# Fitting a minibinder to a Rap1a immunity protein

We start with an 88-residue, four-helix minibinder set against a Rap1a immunity protein domain-containing protein from Phyllobacterium.

Target: MLSWLLPLARIMVSKDISRGGMGNEACLLVAAMVAASVLPARADGFYDGNKLLKLCRSKDFDERGVCTGYVVAAADAWASYRIVNGKPTCLRPSVTVGQVQDVVVKFLEDNPGNRDINASTIAIRALYLAFCKQD

Starting design: PEPIVAAILKLVAKSPKGWRVFKDFVLSVVAAEENAKNKEELLNEVDKARQEAIRKADEVDDPNFDKEEFKRLMRQLTEAMTFEIMEA

The two are predicted to dock like this:
């Protein structure tokens, strides 16, 4: 599943010495990773889970609207991504916007340790765990 | 996730304590992948490993270790891992 993980673990264990681990084998692995990864990483999102939860709990109608719109947009984008990858979308036609939002908000409330990651990832994970149970 | 892993390795290369924090994360996830019964358990263990790595990073007192950048990269890595697991 995570095919890069075991090779990395072997290198880090073999280099667990006082100097922090850059020998010939580690250099070769890093060079191979860098060569395979010519594109820059762009992973910072606009909202984390703390911000999304604050919007969803807000007394301000506009902020609550942002909460609903954000969650629905994340769910729809994720469904499109699943379709492109030949995966079932998991959300049955009977699942409502309110149910989607409730699942995401409950996950945020129940998992304070996850609130520092991108809100879209949290939303998608919450919906995955609630609706894609047979994976 | 190779670009993110490469960036983390460069960041911890000069910090023995930072190196150990990332190594512990990697080993935790290796163990989780071997022992988890399903994707839900694996996703939960990855989140737990991330939270522990972030907690340990806050305790590193090495001026060669940019702990805020480490934490940012760890969040990116585990987000990529989350999607990789779900899509497997």
């Amino acid at each position: 599943m995570l095919s890069w993980l075991l090779p990395l673990a072997r290198i880090m264990v073999s280099k667990d010495i006082s100097r922090g681990g850059m020998g010939n084998e580690a250099c070769l692995l890093v060079a191979a990773m860098v060569a395979a990864s010519v594109l820059p990483a762009r992973a910072d999102g606009f909202y984390d889970g703390n911000k999304l939860l604050k919007l969803c709990r807000s007394k301000d109608f506009d902020e609550r609207g942002v909460c609903t719109g954000y969650v629905v947009a994340a769910a729809d984008a994720w469904a499109s991504y699943r379709i492109v990858n030949g995966k079932p979308t998991c959300l049955r036609p009977s699942v409502t916007v309110g149910q989607v939002q409730d699942v995401v908000v409950k996950f945020l409330e129940d998992n304070p340790g996850n609130r520092d990651i991108n809100a879209s990832t949290i939303a998608i994970r919450a919906l995955y765990l609630a609706f894609c149970k047979q994976d | 996730p190779e670009p993110i892993v490469a960036a983390i390795l460069k960041l911890v290369a000069k910090s023995p304590k930072g190196w150990r924090v990332f190594k512990d994360f990697v080993l935790s996830v290796v163990a989780a992948e071997e022992n988890a019964k399903n994707k839900e358990e694996l996703l939960n263990e990855v989140d737990k490993a991330r939270q522990e790595a972030i907690r340990k990073a806050d305790e590193v007192d090495d001026p060669n270790f940019d702990k805020e950048e480490f934490k940012r990269l760890m969040r990116q890595l585990t987000e990529a891992m989350t999607f990789e697991i779900m899509e497997a």

Binder helices 1 and 2 lie against a hydrophobic stretch that includes target W4, L5, L8 and M12. Helices 3 and 4 cover a more mixed surface around target D116, I117, R125 and Y128. Every structure here is a computer prediction, and every outcome is calculated from its interface rather than measured. Each variant is built on, and compared with, the best design so far, which we call the template.

## M86->I

Binder M86, in helix 4, rests on target I124 and Y128. Is the isoleucine variant a weaker or stronger partner? Stronger, the prediction says, and it becomes the template. I86 keeps both neighbors and adds target R125, so a compact, branched side chain probably fits this helical surface better.

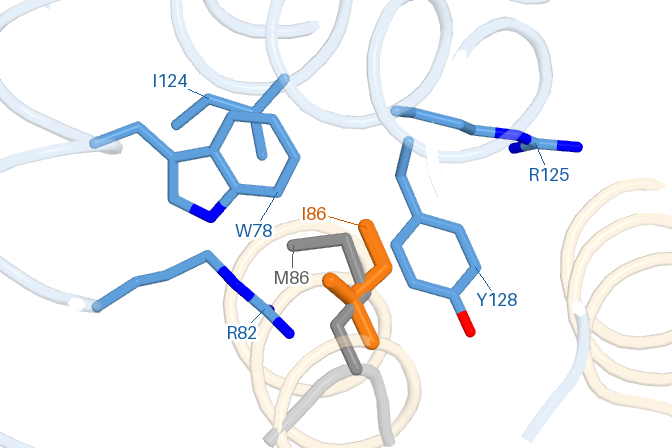
M86->I beside target I124, R125 and Y128, with the old side chain gray, the new one orange and target residues blue. Each close-up shows one of several predicted models, with close polar atoms joined by dashes; a bond that most other predictions lack is treated as absent in the text.

## E79->Q

Binder E79, in helix 4, touches target I117, N118 and T121 and hydrogen-bonds to the backbone of that asparagine. Would glutamine help or hurt? Neither, as modelled, so the template stays. Q79 makes the same contacts, suggesting that the charge is dispensable.

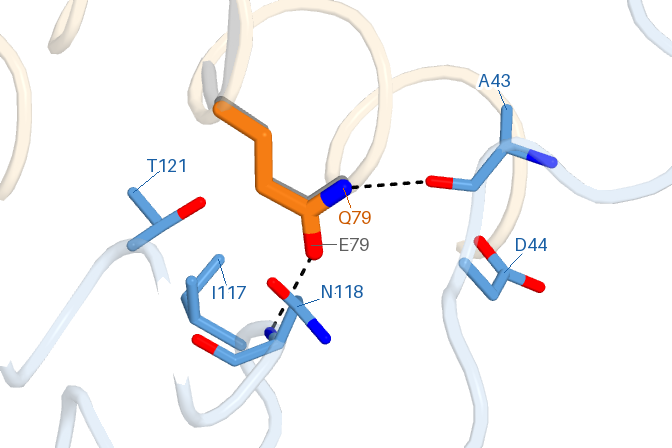
E79->Q near target I117, N118 and T121.

## L27->Y + M81->E

Binder L27, in helix 2, meets target V13, while M81, in helix 4, lies against target W4. Does this pair disrupt association? Yes, severely, in the prediction. The variant cannot be placed reliably, so contacts cannot tell us why.

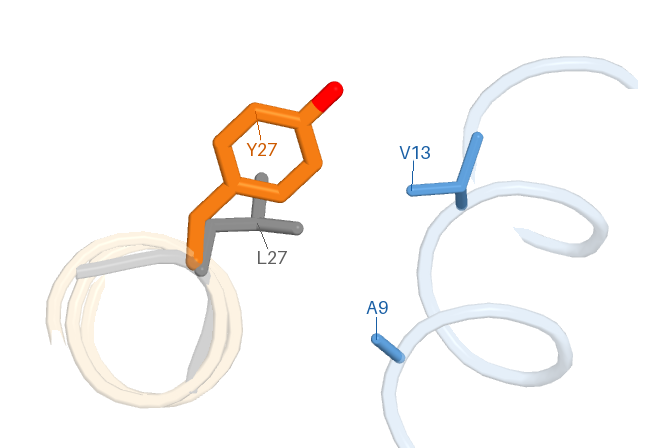
L27->Y near target A9 and V13, with the variant laid onto the earlier design's pose.

## L27->Y

Now only the leucine facing target V13 changes. Does tyrosine do anything to predicted binding? Not really, and the template stands, although Y27 also reaches target A9. That points to M81->E in the previous variant, plausibly because a charge suits the target's tryptophan poorly.

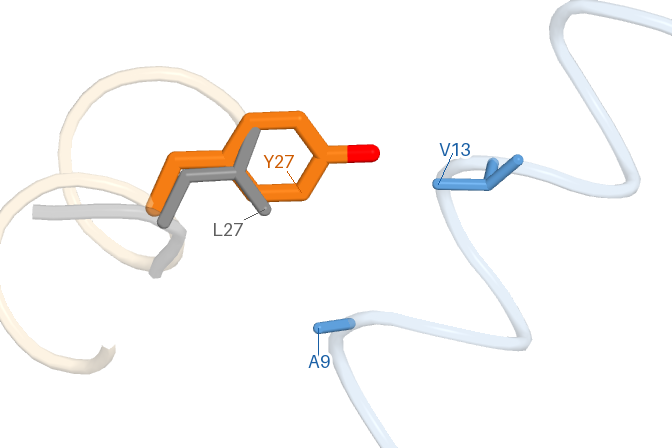
L27->Y beside target A9 and V13.

## W19->Y + F83->M + I86->M

Binder W19, in helix 2, covers target M12, K15 and M22. In helix 4, F83 meets target Y81, and I86 meets target I124, R125 and Y128. Where does this variant land relative to the template? Far below it, as computed. Y19 hydrogen-bonds to the backbone of target M12 but loses target M22, and M83 leaves target Y81. Lost aromatic packing may add to the cost of restoring M86, whose neighbors are unchanged.

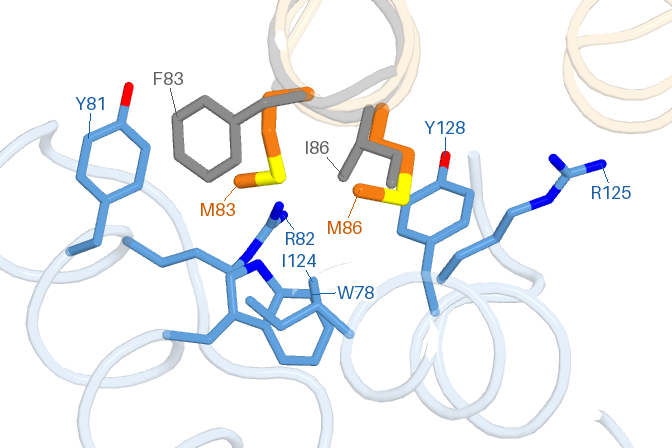
I86->M and F83->M among target W78, Y81, I124 and Y128.

## E2->L + R50->N + I86->M

Binder E2, in helix 1, grazes target M33, and I86 sits against target Y128. Binder R50, in helix 3, forms a salt bridge with target D116 and contacts target G113 and I117. Is this variant a weaker or stronger partner? Far weaker, by prediction, with no dependable pose. Asparagine cannot keep that salt bridge, which may contribute, but the swaps are not separated.

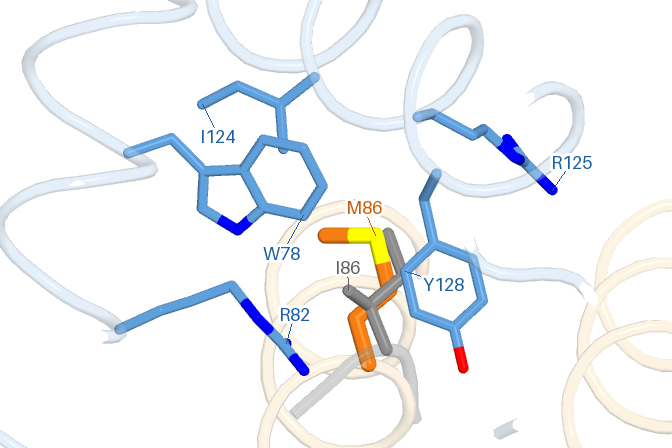
I86->M near target I124, R125 and Y128.

## R20->K + I86->M

Binder R20, in helix 2, has no lasting contact, whereas I86 spans target I124, R125 and Y128. Would these swaps help or hurt? They hurt the modelled interaction. K20 stays uninvolved, and M86 holds only target Y128. Since isoleucine alone improves on methionine, the reversal is the likely cause.

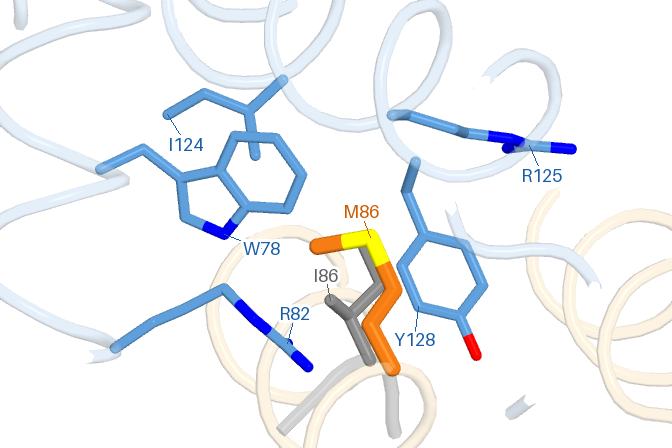
I86->M with target W78, I124, R125 and Y128.

## R72->K

Binder R72, in helix 4, leans on target D44. Does lysine disrupt association? No, predicted association is about the same, and we keep the template. K72 only brushes the aspartate, so close packing here seems to matter little.

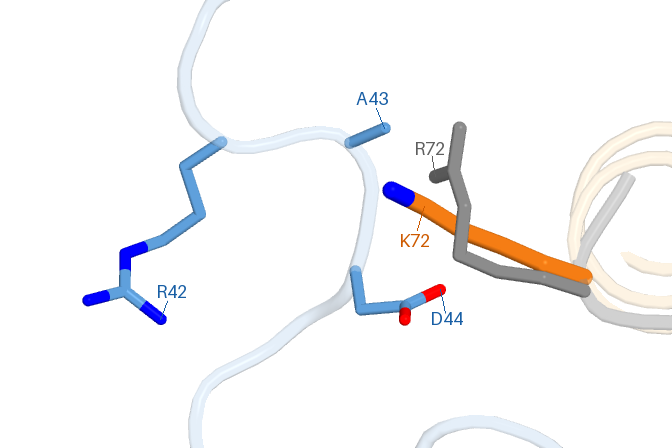
R72->K beside target A43 and D44.

## R50->L + M81->I

Binder R50 pairs with target D116, and M81 rests on target W4. Do these swaps do anything to binding? Yes, they are predicted to weaken it. I81 keeps target W4 and adds target L2, but L50 loses the salt bridge and a hydrogen bond to the backbone of target G113. Losing arginine is the likelier cause, even though binder R75 now pairs with target D116.

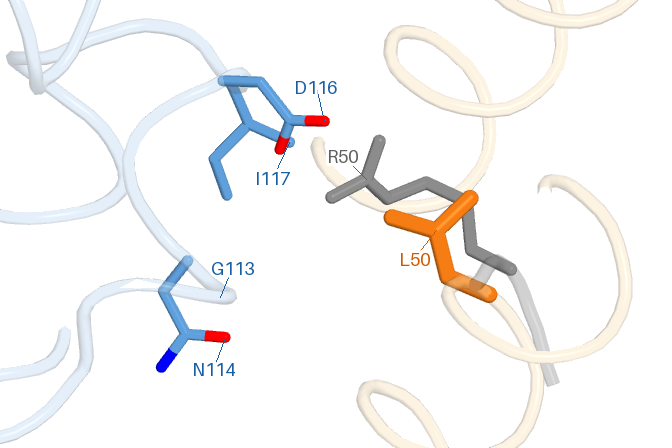
R50->L near target G113, D116 and I117.

## W19->V + E33->L + K39->A

Binder W19 covers target M12, K15 and M22, and E33, also in helix 2, hydrogen-bonds to the backbone of target L2. Binder K39, in helix 3, touches target Y128. Where does the variant land? On par in the prediction, so the template remains. V19 has little contact, A39 still reaches the tyrosine, and L33 trades the hydrogen bond for packing against target L2 and L5. Gains and losses may cancel.

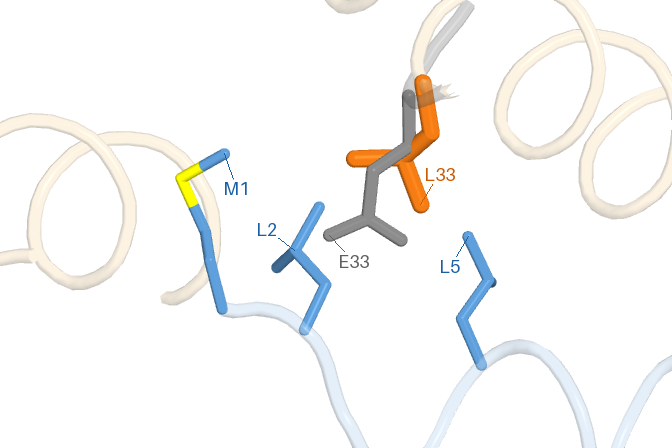
E33->L beside target M1, L2 and L5.

## P3->A + W19->Y + I86->M

Binder P3, in helix 1, touches target S37, while W19 and I86 occupy their patches around target M12 and Y128. Is this a weaker or stronger partner? Much weaker, as modelled. A3 loses steady contact, Y19 again exchanges target M22 for a backbone hydrogen bond, and M86 lets go of target R125. These packing losses plausibly add up.

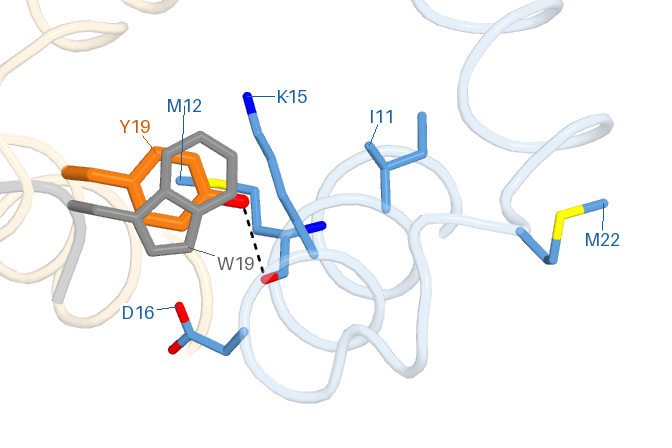
W19->Y among target M12, K15 and M22.

## E2->I + L27->Q + E33->Q

Binder E2 skims target M33, L27 meets target V13, and E33 bonds to the backbone of target L2. Would the trio help or hurt? It is predicted to help, and all three enter the template. I2 settles against target W4, Q33 keeps the hydrogen bond while packing against target L2, and Q27 makes little contact. Shedding charges beside this hydrophobic stretch may explain the gain.

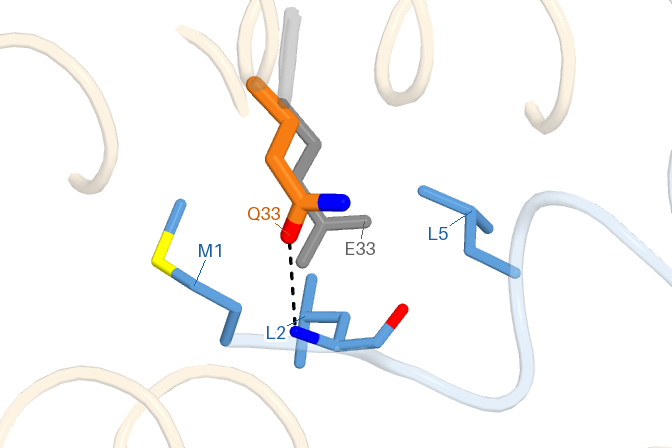
E33->Q beside target M1, L2 and L5.

## D47->Y + E79->Q

Binder D47, in helix 3, now only grazes target G113, N114 and R125, while E79 hydrogen-bonds to target N118. Does replacing both acids disrupt association? No, predicted association improves, and this becomes the template. Y47 lies across target N114, I117 and R125, and Q79 bonds to the backbones of target A43 and N118. Because E79->Q alone is neutral on an earlier template, the broad tyrosine ring probably contributes most, though the two may cooperate.

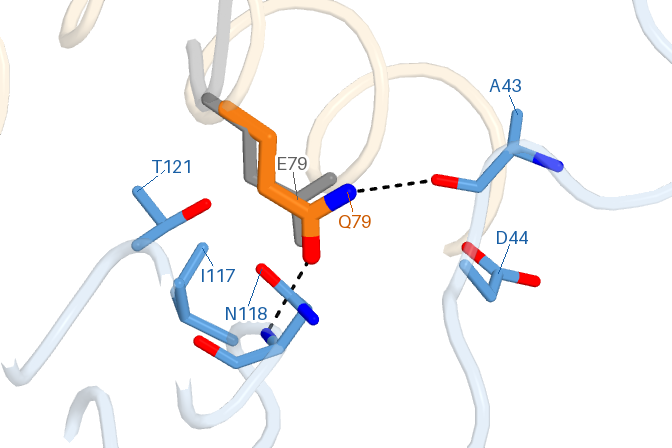
E79->Q among target A43, I117, N118 and T121.

## T82->D

Binder T82, in helix 4, nestles against target T121 and R125. Does aspartate do anything to binding? Yes, it weakens predicted binding greatly. D82 gains a salt bridge to target R125, yet binder R50 and Q51 lose hydrogen bonds to target N114. A charge in this snug spot may cost more in lost hydration and disturbed neighbors than the bridge repays.

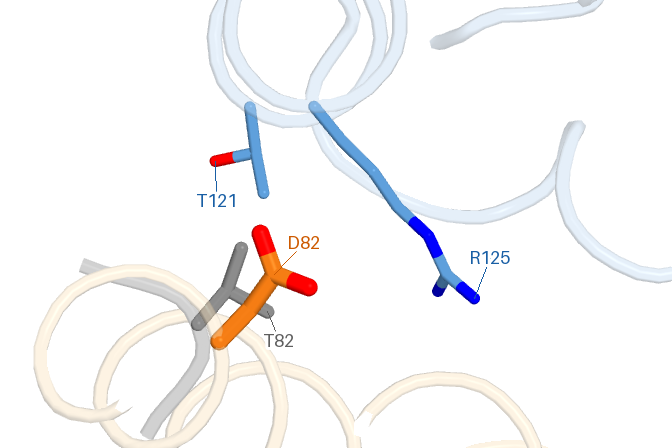
T82->D against target T121 and R125.

## E40->R + L42->K + F83->E

In binder helix 3, E40 touches target L129 and pairs with target K133, while L42 meets target M1. Binder F83 rests on target Y81. Where does this variant land? Far below the template in the prediction, and without a trustworthy pose. Charge repulsion and charges at hydrophobic contacts are plausible causes, but we cannot single one out.

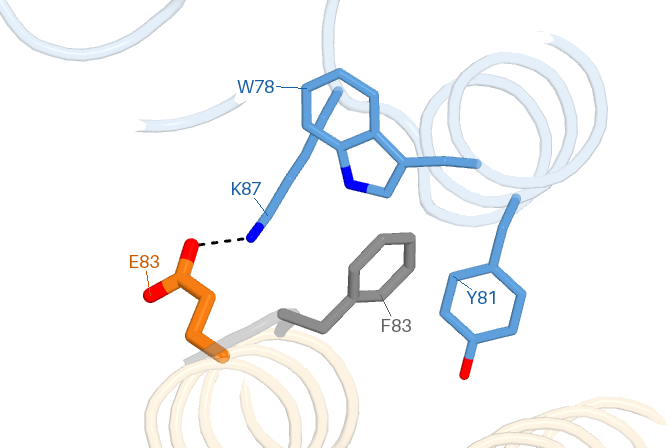
F83->E near target W78, Y81 and K87.

## R72->H + E87->D + A88->L

Binder R72 skims target D44. At the binder's tail, E87 engages target W78, Y81, R82 and K87, and A88 touches target M1. Is this a weaker or stronger partner? Neither, as computed, so the template holds. H72 hydrogen-bonds to target D44 and L88 reaches target W78 and Y81, perhaps offsetting the shorter D87's lost salt bridge to target R82.

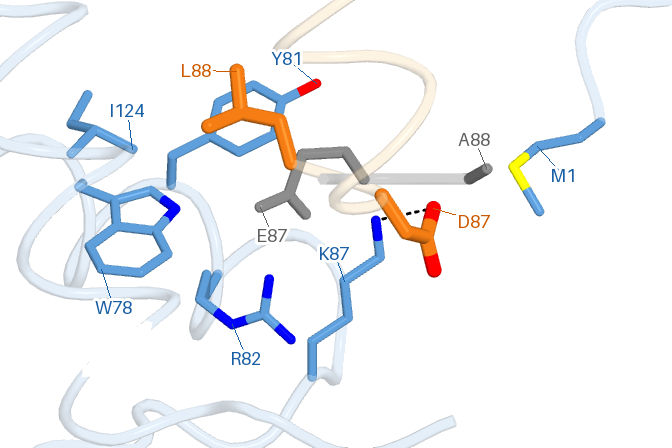
E87->D and A88->L among target W78, Y81, R82 and K87.

## A7->E

Binder A7, in helix 1, has no regular partner on the target. Would glutamate help or hurt? Neither, by prediction, and it is not kept. E7 finds no partner either, which probably explains the tolerance.

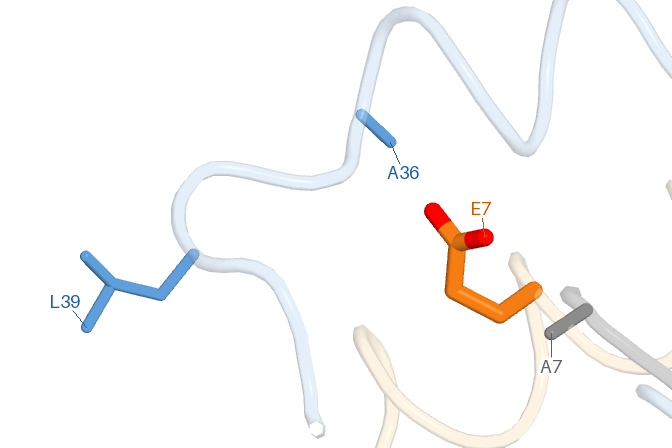
A7->E with target A36 and L39.

## Q27->L

Binder Q27 lightly brushes target V13. Does restoring leucine disrupt association? No, modelled association is essentially unaffected, and Q27 stays. L27 merely grazes target A9 and V13. The earlier trio's gain therefore probably comes from binder I2, Q33 or both.

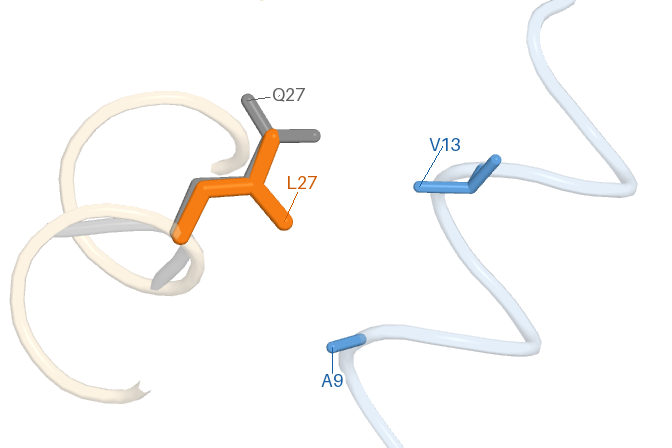
Q27->L beside target A9 and V13.

## R75->M

Binder R75, in helix 4, forms salt bridges with target D44 and D116 and lies against target I117. Does methionine do anything to binding? Yes, it weakens it in the prediction. M75 touches target D44 and I117 but cannot form salt bridges, so the positive charge seems to matter.

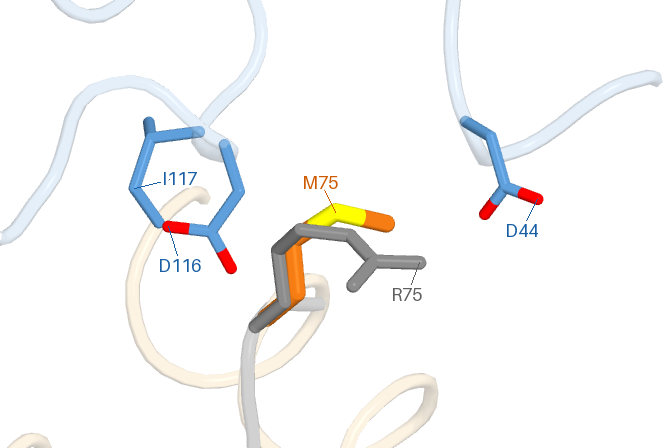
R75->M among target D44, D116 and I117.

## The resulting design

The best design carries E2->I + L27->Q + E33->Q + D47->Y + E79->Q + M86->I. It is predicted to be far better than the start, with a confidently modelled interface.

Final design: PIPIVAAILKLVAKSPKGWRVFKDFVQSVVAAQENAKNKEELLNEVYKARQEAIRKADEVDDPNFDKEEFKRLMRQLTQAMTFEIIEA

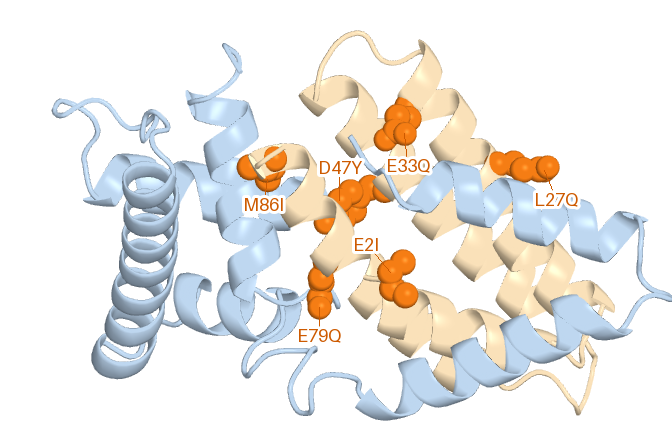
The final complex, with the target pale blue, the binder pale orange and side chains that differ from the start as orange spheres.

## What this target wants

The predictions favor hydrophobic cover for the target's N-terminal stretch, with binder I2 and M81 against target W4. Along target I117 to Y128, they favor branched isoleucine at binder position 86, threonine over aspartate at 82, and probably an aromatic ring at 47. Target D44 and D116 call for positive partners, supplied by binder R75 and, on less direct evidence, R50.

Binder positions 7, 27, 72 and 79 tolerate the swaps tried. The predictions argue against methionine at 86, against removing the bridging arginines, and, from combined swaps, against charges at hydrophobic binder positions 42, 81 and 83. Even a new salt bridge is best judged by what it does to the contacts around it.